Q: A phenylalanine sits on a helix at this site, with lysines and a glutamate nearby. The target is a plasmid stabilization protein from Pseudomonadota, and the binder is a nanobody, numbered sequentially along its chain.

Target: MKYSLHPDAKQDMKEAATYYKERGGKRLAQTFFSDFERSISLLTQSPLLGASWLHNTRRLVMHHFPYSIVYKILDTKICVIAVSHNSRRPDYWKKRIQ

Starting nanobody: QVQLQESGGGLVQAGGSLRLSCTTSGRTLFVLGDSWFRQAPGEEREFVGAIRWSLGNTYYADSVKGRFTISRDNAKNTFYLQMNSLKTEDTAVYYCAAKELGDSEPSPSAMDYWGQGTQVTVSS

The predicted pose of the binder on its target:
Amino acid sequence: MKYSLHPDAKQDMKEAATYYKERGGKRLAQTFFSDFERSISLLTQSPLLGASWLHNTRRLVMHHFPYSIVYKILDTKICVIAVSHNSRRPDYWKKRIQ
Amino acid sequence: QVQLQESGGGLVQAGGSLRLSCTTSGRTLFVLGDSWFRQAPGEEREFVGAIRWSLGNTYYADSVKGRFTISRDNAKNTFYLQMNSLKTEDTAVYYCAAKELGDSEPSPSAMDYWGQGTQVTVSS
Repeated sequence: MKYSLHPDAKQDMKEAATYYKERGGKRLAQTFFSDFERSISLLTQSPLLGASWLHNTRRLVMHHFPYSIVYKILDTKICVIAVSHNSRRPDYWKKRIQ
Repeated sequence: QVQLQESGGGLVQAGGSLRLSCTTSGRTLFVLGDSWFRQAPGEEREFVGAIRWSLGNTYYADSVKGRFTISRDNAKNTFYLQMNSLKTEDTAVYYCAAKELGDSEPSPSAMDYWGQGTQVTVSS
């Protein structure tokens, strides 16, 4: 199955990676990307792996970082709505879906 | 900015082998994979294969699967296309390409950076 990133979810990823680069250098930021890519690979193989979440989305918590992938399943692809820190307000991304 | 440069193209007989190299510079944190594409005369640029940085997974077009292998040398910032069992249909200009974090789709329009191309000619 294929996936797409909402433009604001791409920005979420860029902001998180920049934060980890500043705290732990380039390798920590690369580890964050690796954890994201492992997680999205799991979702493309098993789209229902994430739990039902707010506003008809699903949520998968990343294994090594306090971030979650918020996504929808549309036809034949995974649509990533947000990559959100677990401490943020749960639906701050609501406008991204309409 | 990201710069890509191919090398290793040339003339080879059908059934032969050739290895292309793509050297990269200026890569940002957000470039997570590298790809090979090719374009035969009068045709659209088509996907050949890709490698994802984080998992090392490789993906190939059906037309080259089993014959072509992508590998990477991180110390040299270089990735390779090993082409075995070459056919005359493999004659094309070969391009390396890269994209930043984005959709999973491996299309030419999804690529952010391109090399200049290297000619591969397979004679019968």

How do they meet?

A: That phenylalanine, target Phe33, lies against Leu29, Phe30 and Leu32 of the binder's CDR1 loop. CDR2 meets the same helix around target Glu37, while CDR3 reaches target Lys10, Met13 and Lys14 and the strand from Lys2 to Leu5. All structures and binding verdicts here are computed predictions, not measurements.

Q: What does mutating the binder's leucine 29 to aspartate do?

A: The design scores below the starting sequence, which remains the parent, meaning the best so far. Leu29 rests against target Lys21, Ala29 and Phe33, whereas the aspartate version cannot be placed reliably. A short, charged side chain probably suits this greasy patch poorly.

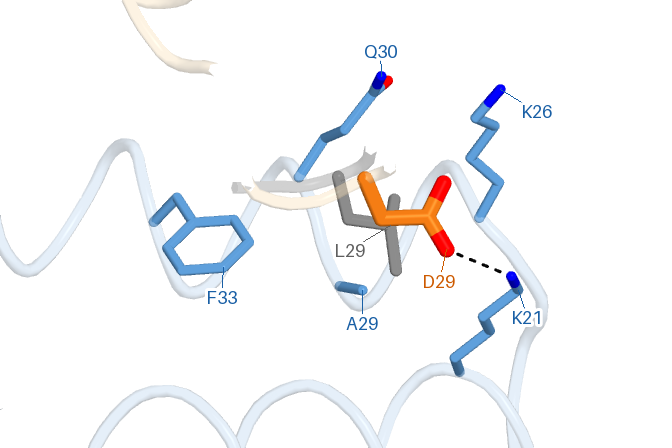
Leucine 29 to aspartate, with the old side chain gray, the new one orange, and target Lys21, Ala29 and Phe33 blue. Here and below, any dashes link polar atoms that lie close in one sampled model; the description keeps to bonds found in a majority of the models.

Q: And glutamate 100 to methionine?

A: The predicted effect is negative. In CDR3, Glu100 forms a salt bridge with target Lys14, which neutral methionine cannot make. That may be the cost, though there is no dependable model of the new complex.

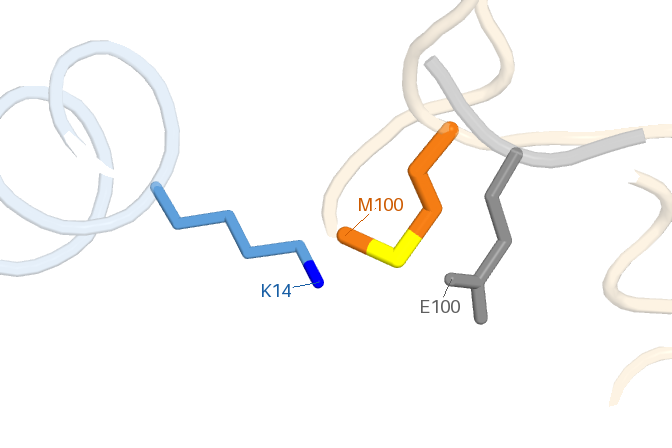
Glutamate 100 to methionine, beside target Lys14.

Q: What about serine 54 to proline together with leucine 101 to isoleucine?

A: This design scores above the parent and replaces it. In CDR2, Pro54 gives up serine's hydrogen bond to target Glu37 and lies against Phe33 and Ser34. Binder Ile101 keeps target Met13 but trades Leu5 and Lys10 for Phe36, while binder Phe30 leaves target Phe33. This comparison alone cannot credit either mutation.

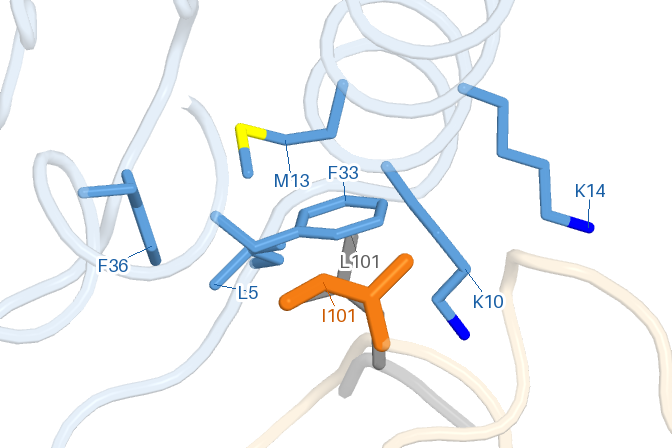
Leucine 101 to isoleucine, among target Leu5, Lys10, Met13 and Phe36.

Q: How does leucine 29 to tyrosine fare?

A: It is predicted to be severely damaging. The parent's leucine nestles among target Ala17, Lys21, Ala29 and Phe33, and tyrosine yields no trustworthy arrangement. The hollow seems too tight for a ring with a polar tip.

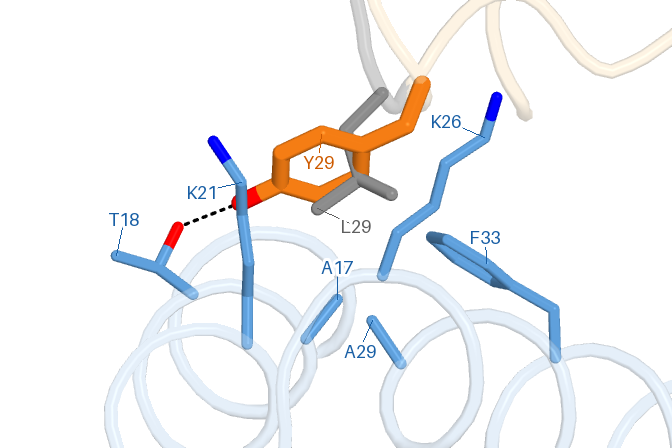
Leucine 29 to tyrosine, near target Ala17, Lys21, Ala29 and Phe33.

Q: And isoleucine 101 to phenylalanine?

A: It is predicted to be tolerated, without gain, so isoleucine stays. Where Ile101 touches target Met13 and Phe36, the ring reaches Leu5, Lys10, Met13, Lys14 and Phe33. Either hydrophobic side chain apparently serves, and wider contact need not mean a better design.

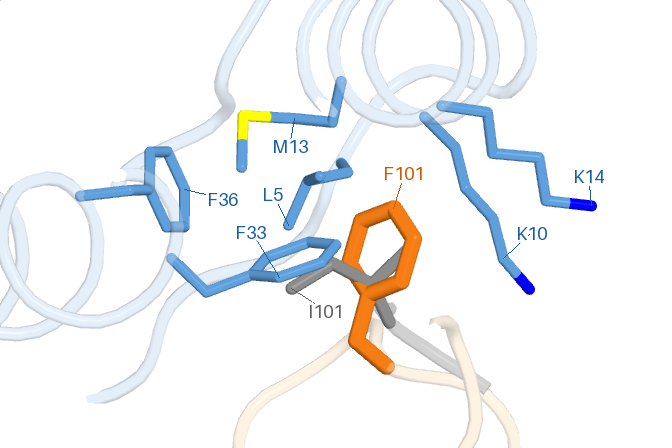
Isoleucine 101 to phenylalanine, among target Leu5, Lys10, Met13, Lys14 and Phe33.

Q: What comes of valine 31 to isoleucine plus serine 104 to tryptophan?

A: The pair scores level with the parent and is not kept. Binder position 31 has no lasting contact either way. Trp104 loses serine's hydrogen bonds and packing with target Tyr3, and binder Leu29 slips off target Ala17 and Ala29. The contacts do not explain why this costs nothing overall.

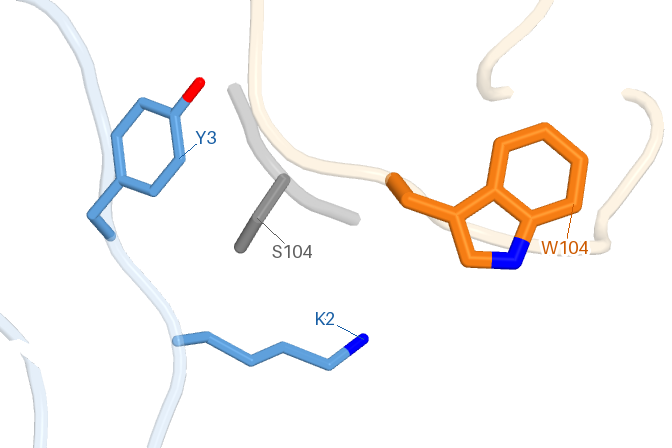
Serine 104 to tryptophan, beside target Lys2 and Tyr3.

Q: What about isoleucine 101 to tryptophan?

A: That scores far below the parent. Isoleucine fits against target Met13 and Phe36, but with tryptophan the binder has no convincing placement. Since phenylalanine is tolerated, the larger double ring probably exceeds the available room.

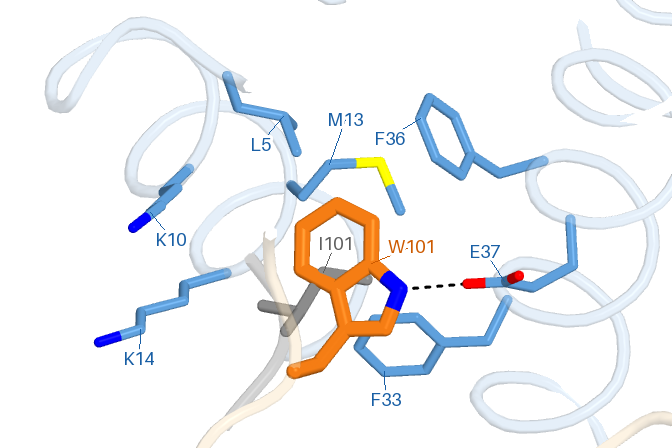
Isoleucine 101 to tryptophan, near target Met13, Phe33 and Phe36.

Q: And proline 106 to leucine?

A: The predicted effect is positive, making this the parent. Neither residue holds the target from this CDR3 position. Elsewhere, binder Pro54 gains target Gln30, binder Leu55 gains target Ser34, and binder Asp103 loses its hydrogen bond to target Leu5. The benefit looks indirect, perhaps from freeing the loop's backbone.

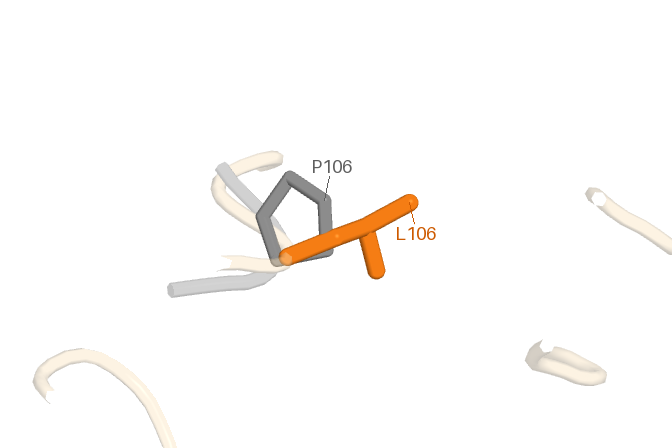
Proline 106 to leucine, with no target residue close enough to draw.

Q: What does glycine 33 to threonine do in the binder?

A: It is predicted to be advantageous and is carried forward. This CDR1 position makes no stable contact before or after, but binder Phe30 regains target Phe33. Threonine is less flexible than glycine and may steady the loop.

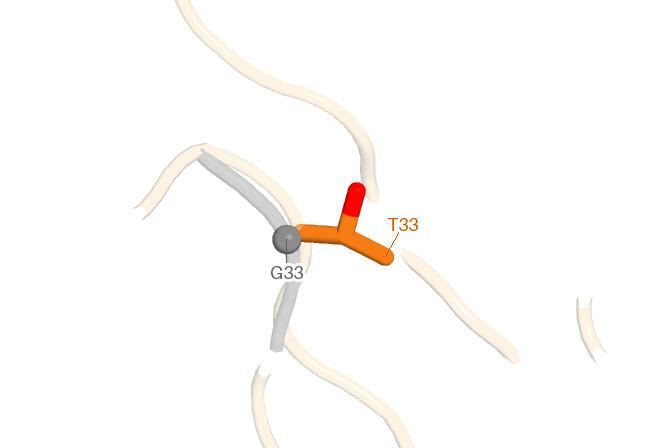
Glycine 33 to threonine, with no target residue in drawing range.

Q: How about phenylalanine 30 to histidine?

A: It scores below the parent. Histidine keeps target Lys14 but loses Phe33, and neighbouring binder Leu29 shifts from target Ala17 and Ala29 toward Lys26. A smaller, more polar ring may support CDR1's hydrophobic packing less well.

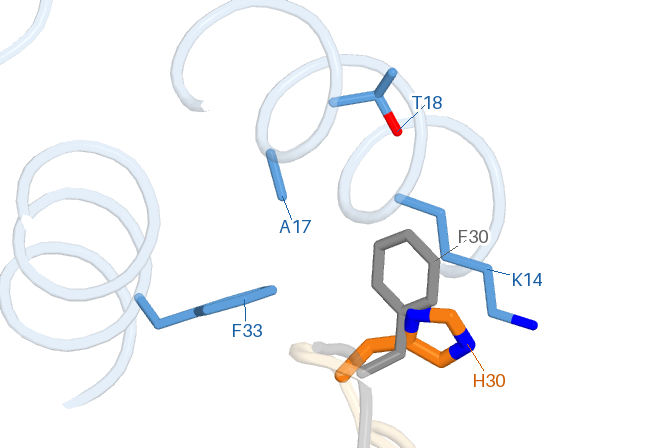
Phenylalanine 30 to histidine, near target Lys14, Ala17 and Phe33.

Q: And aspartate 103 to glycine?

A: The effect is predicted to be positive, so this becomes the parent. Asp103 leans on target Ser4, while glycine only grazes the strand. Binder Gly102 gains a backbone hydrogen bond to target Tyr3, although binder Glu105 loses its salt bridge to target Lys2 and binder Phe30 leaves target Phe33. Glycine may let the backbone settle better along the strand.

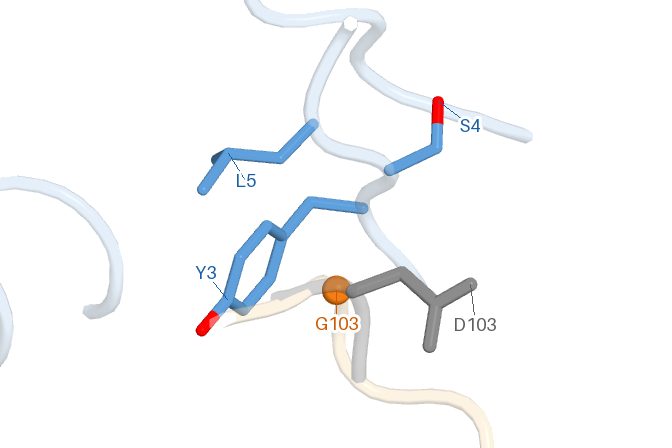
Aspartate 103 to glycine, alongside target Tyr3, Ser4 and Leu5.

Q: What happens on returning isoleucine 101 to leucine?

A: The predicted effect is neutral, and isoleucine is retained. Leucine exchanges target Lys14 and Phe33 for Leu5 and Lys10. It keeps target Met13, the contact shared by all the tolerated residues here.

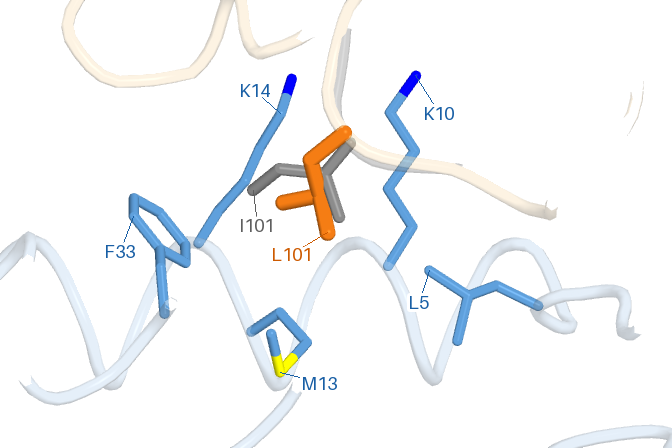
Isoleucine 101 to leucine, among target Leu5, Lys10, Met13, Lys14 and Phe33.

Q: And returning proline 54 to serine?

A: That is predicted to be damaging. Both touch target Phe33, but serine replaces packing against target Ser34 with a backbone hydrogen bond and also meets Glu37. Proline's rigidity may hold CDR2 in a useful shape. The two reversals suggest that proline supplies the gain in the earlier paired design.

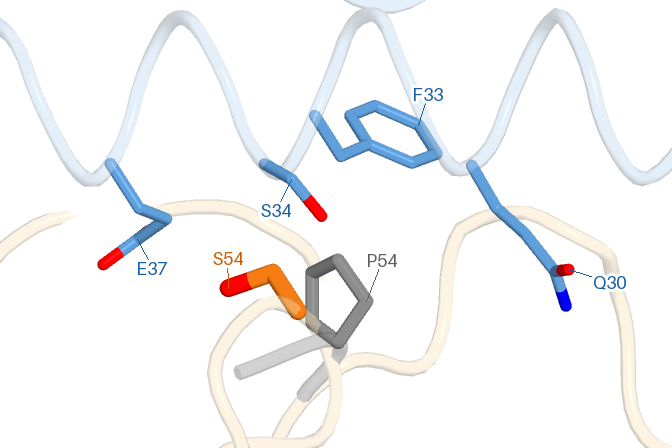
Proline 54 to serine, beside target Phe33, Ser34 and Glu37.

Q: What about arginine 52 to asparagine with serine 104 to tryptophan?

A: Together they score below the parent. In CDR2, Arg52 makes a salt bridge with target Glu37 and a hydrogen bond to Tyr3; asparagine offers only a hydrogen bond to Glu37. Binder Trp104 spreads over target Tyr3, Ile40, Ser41 and Thr44 and bonds to Glu37, but CDR3's hydrogen bonds to the strand disappear. Losing the charge pair is a plausible cause, though neither mutation is isolated.

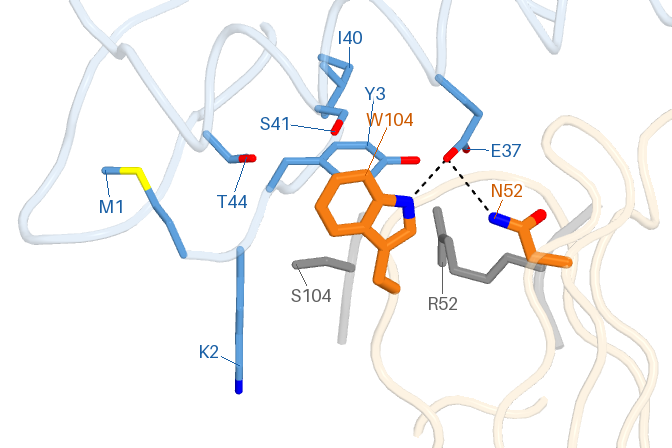
Arginine 52 to asparagine and serine 104 to tryptophan, with target Tyr3, Glu37, Ile40, Ser41 and Thr44.

Q: How does glutamate 100 to aspartate fare?

A: It is predicted to be tolerated, leaving the parent unchanged. Glutamate pairs with target Lys10 and Lys14, while the shorter aspartate just brushes Lys14. Given methionine's result, a negative charge near these lysines may matter more than a direct salt bridge.

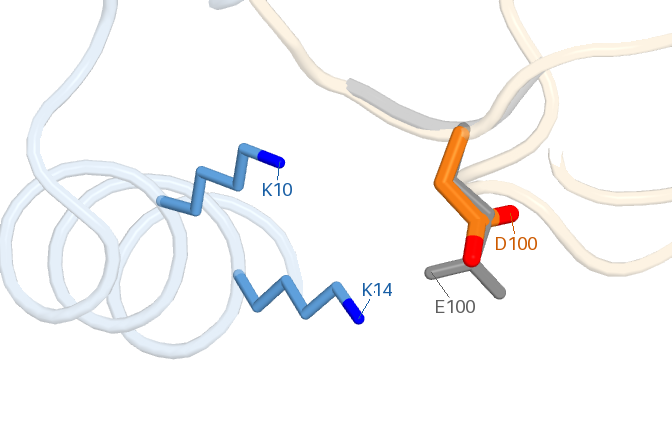
Glutamate 100 to aspartate, near target Lys10 and Lys14.

Q: And glutamate 105 to aspartate?

A: It scores about even with the parent and is not adopted. Neither acid has a persistent target contact in this version of CDR3, so shortening the side chain probably disturbs little.

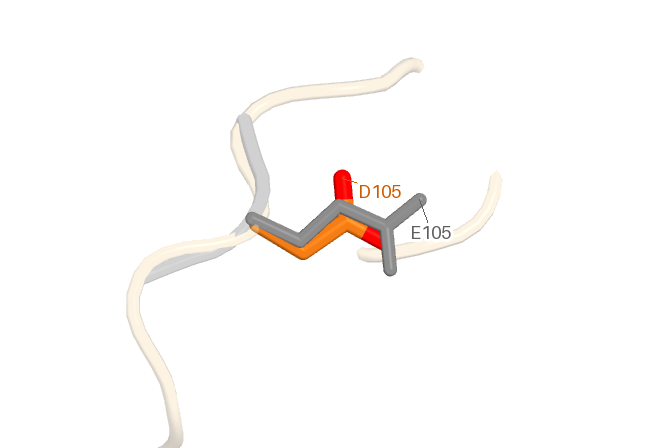
Glutamate 105 to aspartate, with no target residue near enough to show.

Q: What of phenylalanine 30 to glutamine with proline 54 to tryptophan?

A: The predicted effect is strongly negative. Gln30 still meets target Lys14, and binder Trp54 adds target Glu37 to proline's contacts. However, binder Leu29 loses target Ala17 and Ala29, and binder Arg52 loses its bond to target Tyr3. Both loops may be displaced, and the blame cannot be divided.

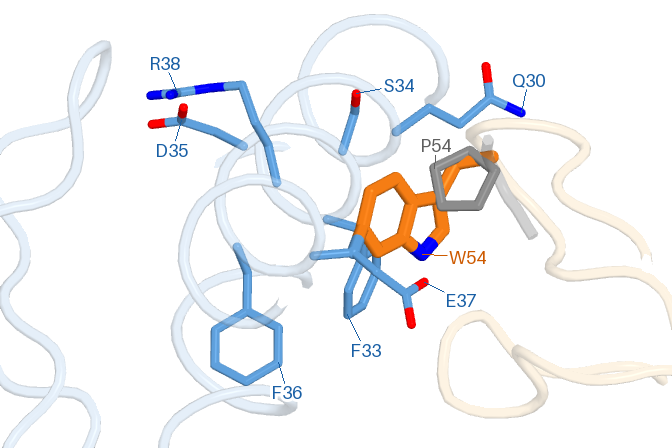
Proline 54 to tryptophan, beside target Phe33, Ser34 and Glu37.

Q: And serine 104 to glycine?

A: This design scores below the parent. Glycine preserves the main-chain pairing with target Tyr3 but loses serine's additional hydrogen bond and packing there. Because an earlier design with tryptophan holds level without those contacts, added flexibility may be part of the cost.

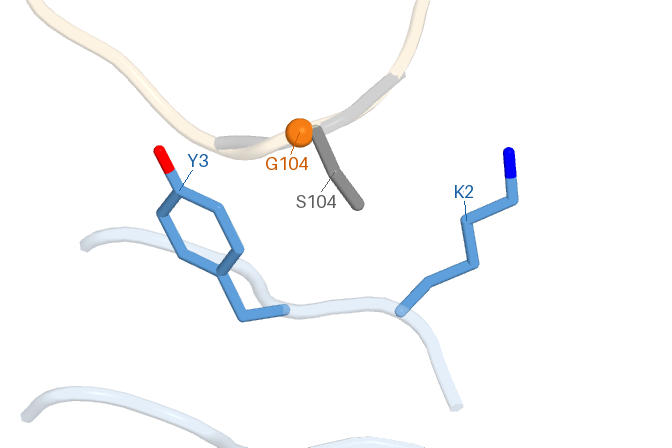
Serine 104 to glycine, beside target Lys2 and Tyr3.

Q: What does phenylalanine 30 to glutamate do?

A: It is predicted to be highly damaging. Glutamate touches target Lys14, as phenylalanine does, without forming a salt bridge. Binder Leu29 abandons target Ala17, Ala29 and Phe33 for Lys26. That leucine shifts in every design with a polar residue at position 30, suggesting that Phe30 helps seat it.

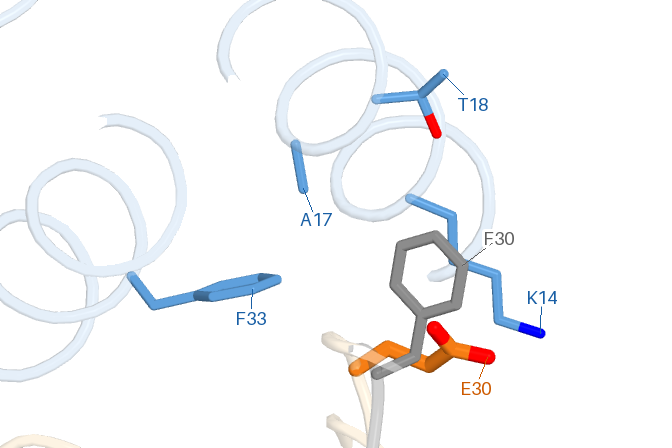
Phenylalanine 30 to glutamate, near target Lys14, Ala17 and Phe33.

Q: Which design comes out best overall?

A: The one combining glycine 33 to threonine, serine 54 to proline, leucine 101 to isoleucine, aspartate 103 to glycine and proline 106 to leucine. It scores far above the start, with a confidently predicted interface.

Final nanobody: QVQLQESGGGLVQAGGSLRLSCTTSGRTLFVLTDSWFRQAPGEEREFVGAIRWPLGNTYYADSVKGRFTISRDNAKNTFYLQMNSLKTEDTAVYYCAAKEIGGSELSPSAMDYWGQGTQVTVSS

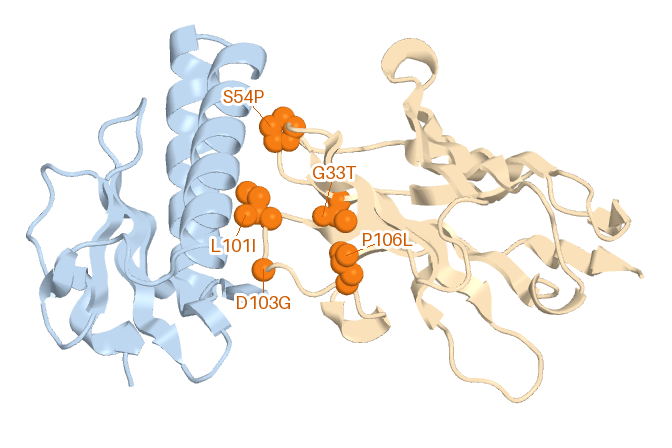
The whole final complex, with the target pale blue, the binder pale orange and side chains that differ from the start as orange spheres.

Q: So what does this target want from a binder?

A: The predictions favor hydrophobic cover around target Phe33, supplied by binder Leu29, Leu32, Pro54 and Ile101, with Phe30 apparently in support. Position 101 accepts leucine or phenylalanine about equally against target Met13. Around that core they favor complementary charges: an acid at binder position 100 near target Lys10 and Lys14, and probably binder Arg52 opposite target Glu37.

Along the strand, they favor binder Gly102 and Ser104 hydrogen bonding to target Tyr3, with Gly103 between them. Binder Thr33 and Leu106 help without steady contact, presumably through loop shape. The choices they disfavor in the binder are aspartate or tyrosine at 29, polar residues at 30, serine at 54, methionine at 100, tryptophan at 101 and glycine at 104.